# Mutating a minibinder against a ribonuclease P protein

The target was the protein component of ribonuclease P from Cyanophyceae.

Target sequence: MSLARQYRLRSPKAFTQVYRAGKRAGARCLAIKALKLPEQAQSGCSGSRFGISISRKVSKKAVVRNRIKRQIRAALRSLLPQVQAGWQVVISVRSAGAACQYDEFLRELEKLLAKLEVIDGRP

Starting binder sequence: HKELMKELEELIEYKWEAVNDGDLDDFLSAYWEFLKFKDKKGSDKEDEKLLEKFEKMYEKFKNQ

This is the structural model for those sequences.
Amino acid sequence: MSLARQYRLRSPKAFTQVYRAGKRAGARCLAIKALKLPEQAQSGCSGSRFGISISRKVSKKAVVRNRIKRQIRAALRSLLPQVQAGWQVVISVRSAGAACQYDEFLRELEKLLAKLEVIDGRP
Amino acid sequence: HKELMKELEELIEYKWEAVNDGDLDDFLSAYWEFLKFKDKKGSDKEDEKLLEKFEKMYEKFKNQ
């Protein structure tokens, strides 16, 4: 397991909130929607949470979808030190994402999350 | 039809907290796709196909 449960978005209610009110950004392999929670809705020093959506249209093979999820979660783990507090993020894998590798996922997540201010941008 | 989909979403949400992580990932992916179709198309025939898919997934979770 590459990403601890505390950093995972795990409820349909949270997914609905991100879908309806989140800001979006997209790249070749991935797209994201990100929602900043109001300070009152945050639980103390709670970190940000990430959900992953992979349609069966990307791959019908569970082995492939699980590999992609593992790689995305590993990339997120490496970016966690830069992640600002209070964000809820859904990462969607686009059809090109079936052929993408870890380095591409990491590069795109870095770019997309910085664009939406979920992580600190470049100095 | 609108009320049924809303009730289904609430019922799925309730069962969600009892489901293991493996089934959760697939369900959330389907749920996200459902939200996209519902928002984009509104209430039409494609929504009926998606609702059927969610009903099958709900039955799977309900029987666990």
């Amino acid at each position: 397991m590459s990403l601890a449960r505390q950093y995972r978005l795990r409820s349909p209610k949270a997914f609905t909130q991100v879908y309806r009110a989140g800001k979006r950004a997209g790249a070749r392999c991935l797209a994201i929607k990100a929602l900043k929670l109001p300070e009152q809705a945050q639980s103390g020093c709670s970190g940000s949470r990430f959900g992953i959506s992979i349609s069966r249209k990307v791959s019908k093979k569970a082995v492939v979808r699980n590999r992609i999820k593992r790689q995305i979660r590993a990339a997120l783990r490496s970016l966690l030190p830069q992640v600002q507090a209070g964000w809820q993020v859904v990462i969607s894998v686009r059809s090109a994402g079936a052929a993408c590798q870890y380095d591409e996922f990491l590069r795109e997540l870095e770019k997309l999350l910085a664009k939406l201010e979920v992580i600190d941008g470049r100095p | 039809h609108k009320e049924l989909m809303k009730e289904l979403e609430e019922l799925i949400e309730y069962k969600w907290e009892a489901v293991n992580d493996g089934d959760l990932d697939d369900f959330l992916s389907a749920y996200w796709e459902f939200l996209k179709f519902k928002d984009k198309k509104g209430s039409d025939k494609e929504d009926e196909k998606l609702l059927e898919k969610f009903e099958k997934m709900y039955e799977k979770f309900k029987n666990q």

Every structure and binding outcome described here came from computation, not from experiment.

## V19->I + L28->E

In the starting design, the first reference, binder V19 grazed target R10, while L28 lay against target R10, P12 and F15. Mutating them to isoleucine and glutamate was predicted to destabilize the complex. No reliable binding arrangement emerged, possibly because burying a charge beside proline and phenylalanine is costly.

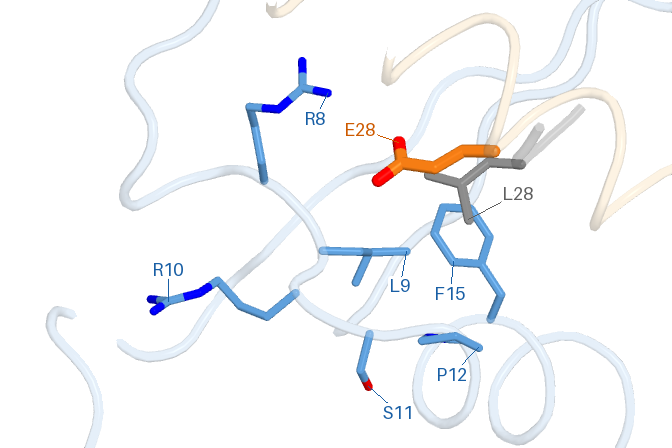
L28->E near target R10, P12 and F15, with the old side chain gray, the new one orange and target residues blue. The close-ups each come from a single predicted structure, whose polar contacts are dashed; the description keeps to bonds found in a majority of the models.

## I12->V + Y31->F + K41->Y

Binder I12 touched target P12, Y31 met target P12 and F15 and hydrogen-bonded to T16, and K41 had no lasting contact. The variant was expected to be a stronger binder and became the reference.

V12 lost its contact, and F31 kept only the packing. Elsewhere, binder D26 gained a salt bridge to target K69 and binder S29 a hydrogen bond to the target I52 backbone, while binder W16 and D21 lost contacts with target R10. A shift in seating may explain the gain.

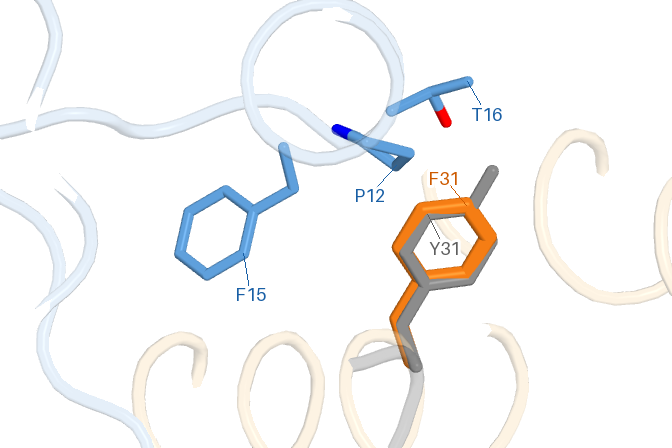
Y31->F beside target P12, F15 and T16.

## L28->E + F31->I + W32->S

Binder L28 and F31 shared target P12 and F15. Binder W32 spanned target F15, Y19, K33, S53 and V90 and hydrogen-bonded to S92. Replacing all three was predicted to destabilize the complex severely. The binder could not be placed with confidence, probably because much of its hydrophobic contact surface was gone.

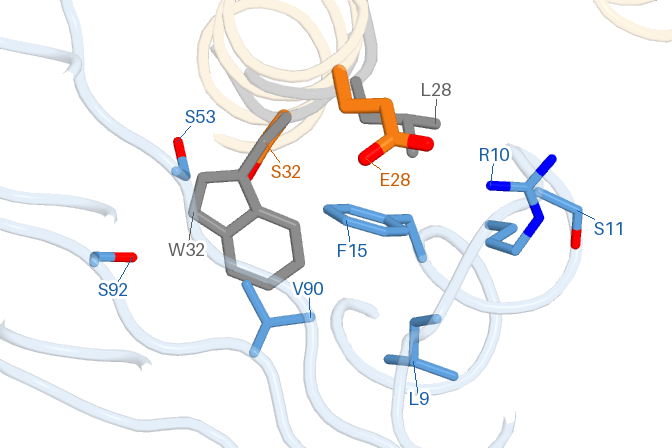
W32->S and L28->E, overlaid on the reference pose near target R10, F15, V90 and S92.

## L24->I + E33->D

Binder L24 rested on target R10, and E33 on target S55. These conservative mutations gave a weaker predicted binder. D33 added a hydrogen bond to target S55, but I24 only brushed target R10, and binder L28 lost target S11. The poorer packing may have outweighed the new bond.

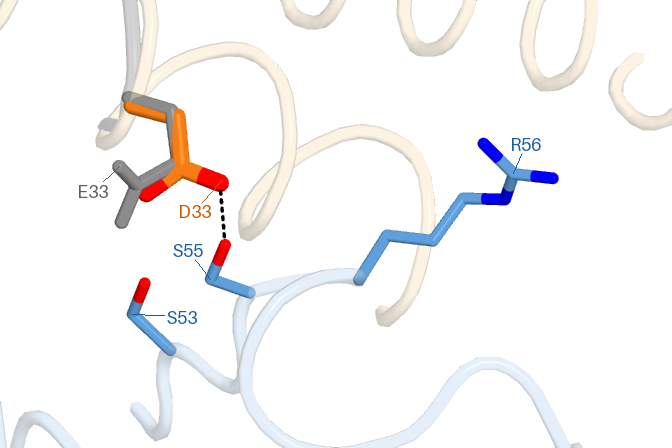
E33->D near target S53, S55 and R56.

## Y14->D + D26->Y + K36->L

Binder Y14 lay against target R56, D26 formed salt bridges with target R65 and K69, and K36 touched target Y19. A much weaker binder was expected from this variant. Its position was uncertain, although removing an acid from beside two basic residues was a plausible contributor.

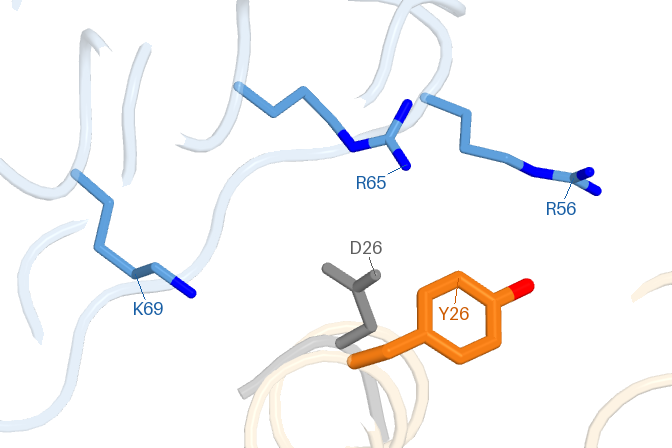
D26->Y near target R56, R65 and K69.

## F31->Y + K36->R + D39->G

Binder F31 contacted target P12 and F15, while K36 and D39 met target Y19, the aspartate forming a hydrogen bond. Together the mutations were predicted to destabilize the complex. Y31 regained its bond to target T16, but R36 and G39 scarcely reached target Y19. That loss, perhaps compounded by glycine loosening the helix, was a likely cause.

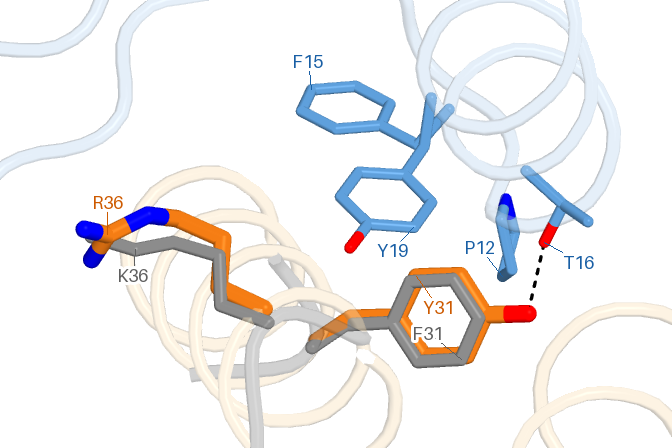
F31->Y and K36->R with target P12, F15, T16 and Y19.

## D25->E + L28->V + E33->D

Binder D25 paired with target K69 and R73, L28 nestled among target R10, S11, P12 and F15, and E33 touched target S55. The prediction was for a greatly destabilized complex, with no dependable pose. Since every charge was preserved, side-chain length and shape seemed to matter.

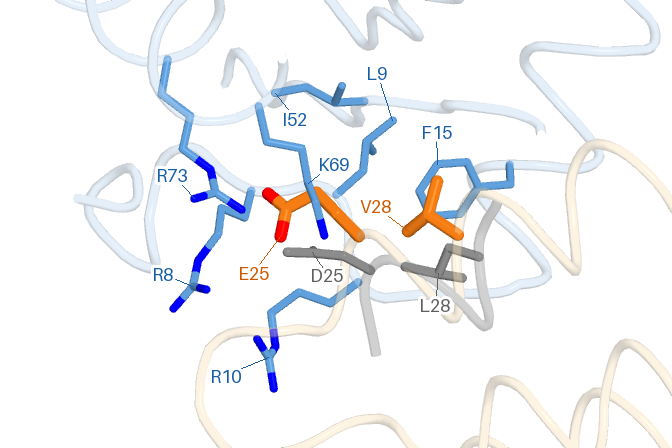
L28->V and D25->E near target R10, F15, K69 and R73.

## E7->D + L28->T + S29->A

Binder E7 had no stable partner, L28 occupied the patch around target F15, and S29 hydrogen-bonded to the backbone of target I52 and I54. This variant was expected to be a far weaker binder. It found no convincing placement, perhaps because threonine offers less nonpolar surface and alanine lacks a hydroxyl.

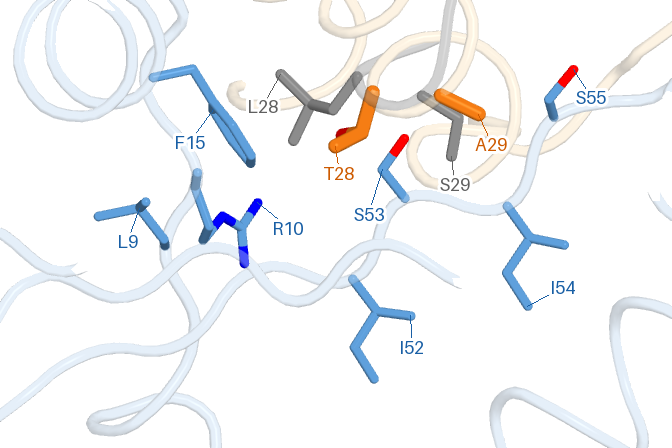
L28->T and S29->A near target F15, I52 and I54.

## E33->V + K36->R + Q64->N

Binder E33 touched target S55, K36 touched target Y19, and the Q64 backbone hydrogen-bonded to target R5. The mutations were predicted to destabilize the complex. R36 still met target Y19, but V33 only skimmed target S55 and N64 disengaged. Binder D25 also lost its salt bridge to target K69, so several losses probably added up.

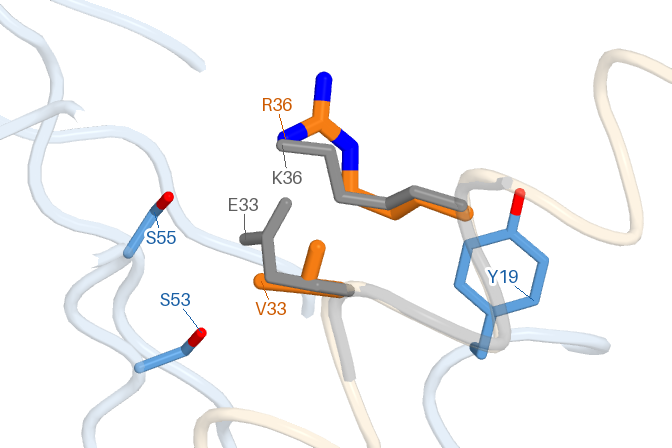
E33->V and K36->R with target Y19, S53 and S55.

## D25->E + W32->S + D39->I

Binder D25 bridged target K69 and R73, W32 covered the surface around target F15 and V90, and D39 hydrogen-bonded to target Y19. Changing them yielded a much weaker predicted binder. Its contacts could not be assigned reliably, but serine seemed unlikely to fill the space left by tryptophan.

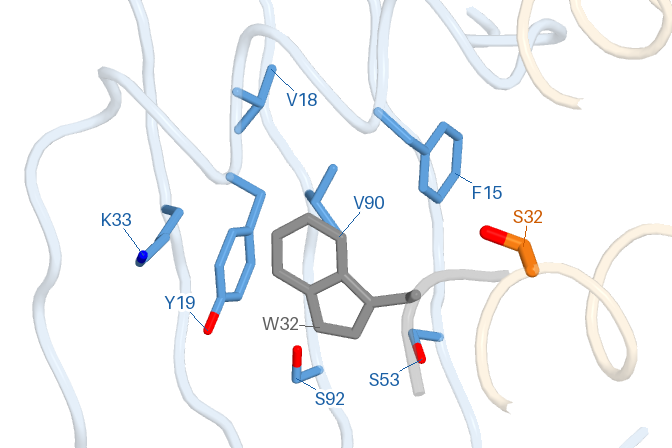
W32->S, overlaid on the reference pose among target F15, Y19, K33, V90 and S92.

## L4->K + F31->Y + E52->K

Of these binder residues, only F31 consistently touched the target, at P12 and F15. The variant was predicted to stabilize the complex greatly and became the reference.

Y31 recovered the hydrogen bond to target T16, while neither lysine made lasting contact. Binder E10 and E13 gained salt bridges to target R56, and binder Y14 reached target S55, although binder D25 lost its bridge to target K69. The restored hydroxyl may have helped, but F31->Y had also appeared in a weaker predicted binder, so context seemed important.

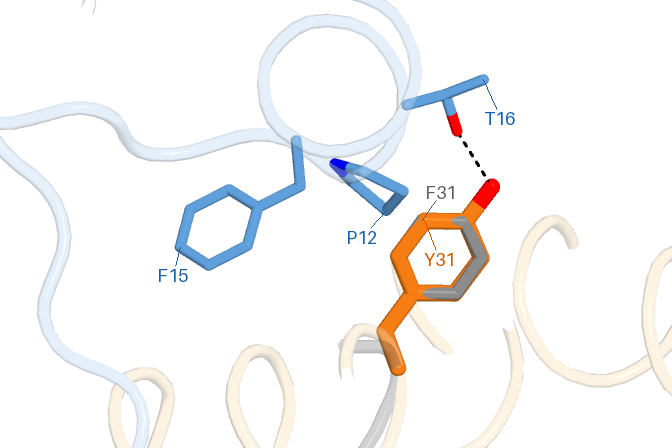
F31->Y beside target P12, F15 and T16.

## E10->L + E17->D + E33->Y

Binder E10 paired with target R56, E17 paired with target R56 and R65, and E33 touched target S55. A large destabilization was predicted. D17 kept its salt bridges, L10 met target K57, and Y33 lay on target S53 and S55. However, the bridge from binder E10 vanished, as did those from binder D23 to target K69 and binder D26 to target R65. New packing apparently could not replace charge pairing.

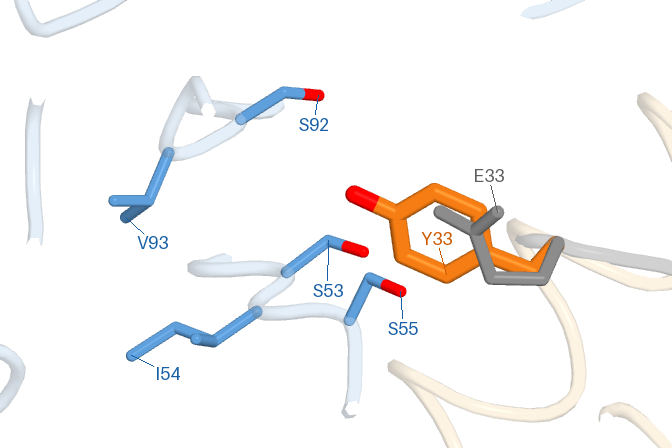
E33->Y near target S53, S55 and S92.

## D21->N + K38->S

Binder D21 had no persistent contact, and K38 sat near the similarly charged target R20. Expected to be a stronger binder, this variant became the reference. Neither new residue engaged the target steadily. Relief of charge repulsion was a reasonable explanation, though K38->S was not tested alone.

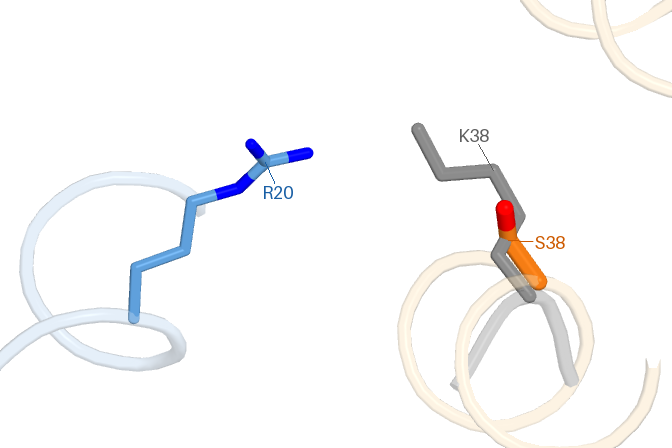
K38->S near target R20.

## D23->E + L24->R + Y58->R

Binder D23 paired with target K69, and L24 lay on target R10. Binder Y58 hydrogen-bonded to the target R10 backbone and covered target S11 and P12. The mutations were predicted to destabilize the complex substantially. E23 lost the salt bridge, and R58 retained only target P12. Binder R24 bonded to the target R10 backbone but brought two positive charges together, probably adding to the damage.

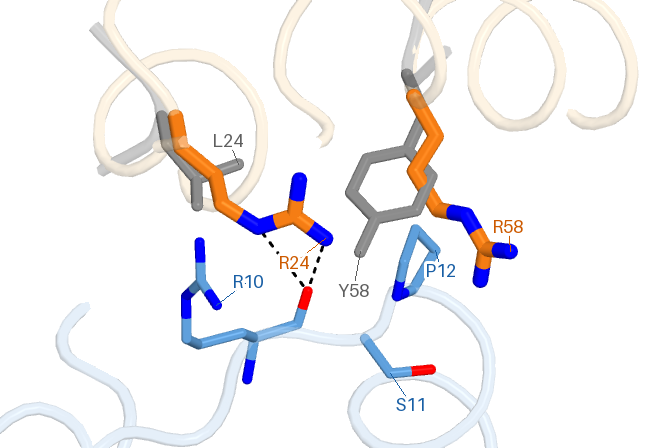
Y58->R and L24->R beside target R10, S11 and P12.

## H1->P + D47->S + E55->K

None of these binder residues had a regular partner on the target. The variant was predicted to stabilize the complex and was carried forward as the reference. The new residues made no lasting contacts either, so contacts did not explain the result.

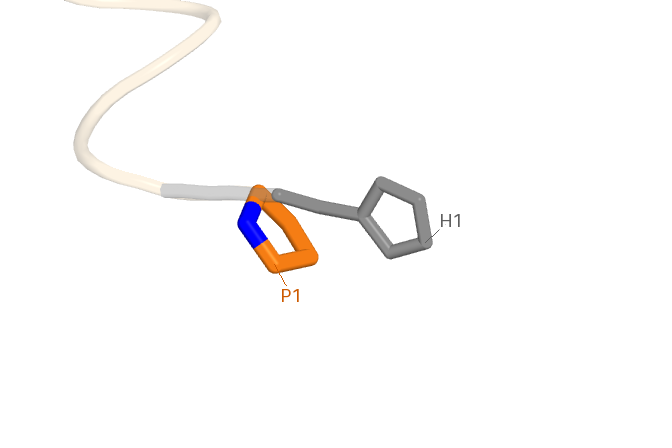
H1->P, with no target residue close enough to show.

## S29->L + Y31->F + Y58->F

Binder S29 hydrogen-bonded to the backbone of target I52 and I54, Y31 to target T16, and Y58 to the target R10 backbone. This combination was expected to be a far weaker binder. All three replacements still packed against the target but lost their hydrogen bonds, suggesting that the hydroxyls collectively mattered.

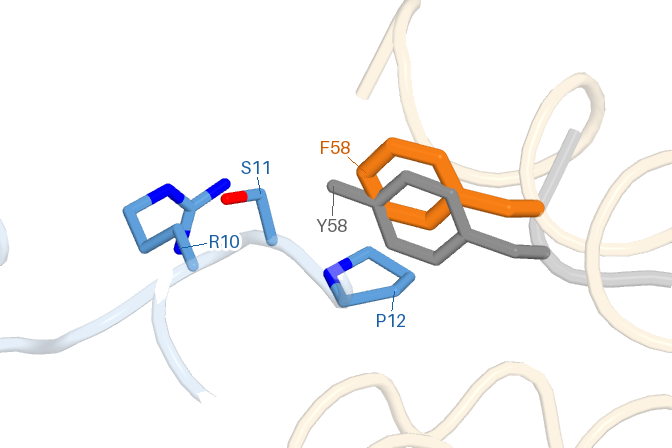
Y58->F beside target R10, S11 and P12.

## Y14->F + L24->Q + Y58->L

Binder Y14 hydrogen-bonded to target R65 and the I54 backbone, L24 touched target R10, and Y58 engaged target R10 through P12. The complex was predicted to be much less stable after mutation. Q24 gained hydrogen bonds to target R10, but F14 merely packed against target S55 and R56, and L58 against target P12. Losing both tyrosines' bonds probably outweighed the gain.

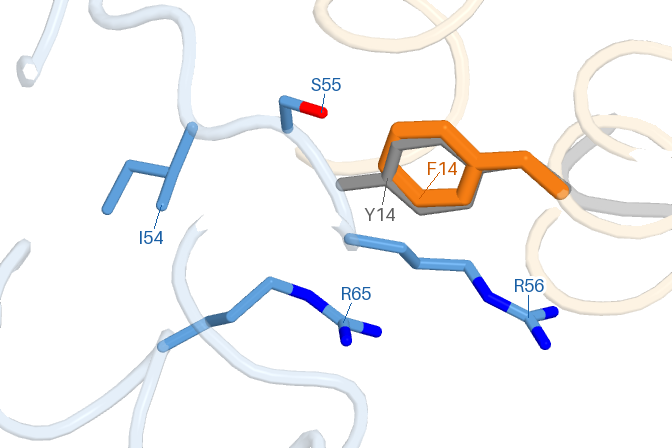
Y14->F near target I54, S55, R56 and R65.

## L28->K + W32->F + E33->A

Binder L28 and W32 both pressed against target F15, and E33 touched target S55. A much weaker binder was predicted, and no trustworthy pose emerged. Lysine probably suited neither the nonpolar patch nor nearby target R10, while phenylalanine lacks tryptophan's breadth and hydrogen-bond donor.

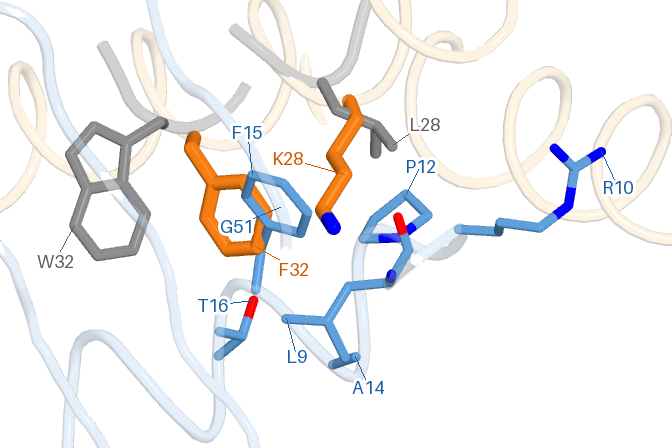
W32->F and L28->K, overlaid on the reference pose near target R10, P12 and F15.

## The final design and the target's preferences

The best design was the reference established by H1->P + D47->S + E55->K. It also carried L4->K + I12->V + D21->N + K38->S + K41->Y + E52->K, with position 31 back to tyrosine, and was expected to be a far stronger binder than the start.

Final binder sequence: PKEKMKELEELVEYKWEAVNNGDLDDFLSAYWEFLKFSDKYGSDKESEKLLKKFKKMYEKFKNQ

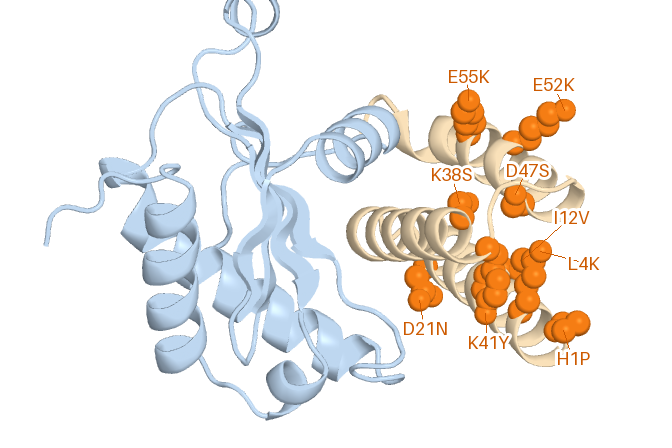
The final complex, with the target pale blue, the binder pale orange and side chains that differ from the start as orange spheres.

The predictions favored a hydrophobic center on the binder's second helix: leucine at 28, tryptophan at 32 and an aromatic ring at 31, gathered around target F15. Around it, they favored hydroxyls at binder Y14, S29 and Y58 to bond with the target backbone, L24 against target R10, and K36 and D39 against target Y19. Acidic binder residues E10, E17, D23, D25 and D26 complemented target R56, R65, K69 and R73.

The predictions disfavored variants that shrank or charged L28, reduced W32, stripped several hydroxyls or broke up the acidic network. Positive charge near target R10 or R20 also appeared best avoided. Because mutations always came in groups, these preferences for individual positions remained inferences.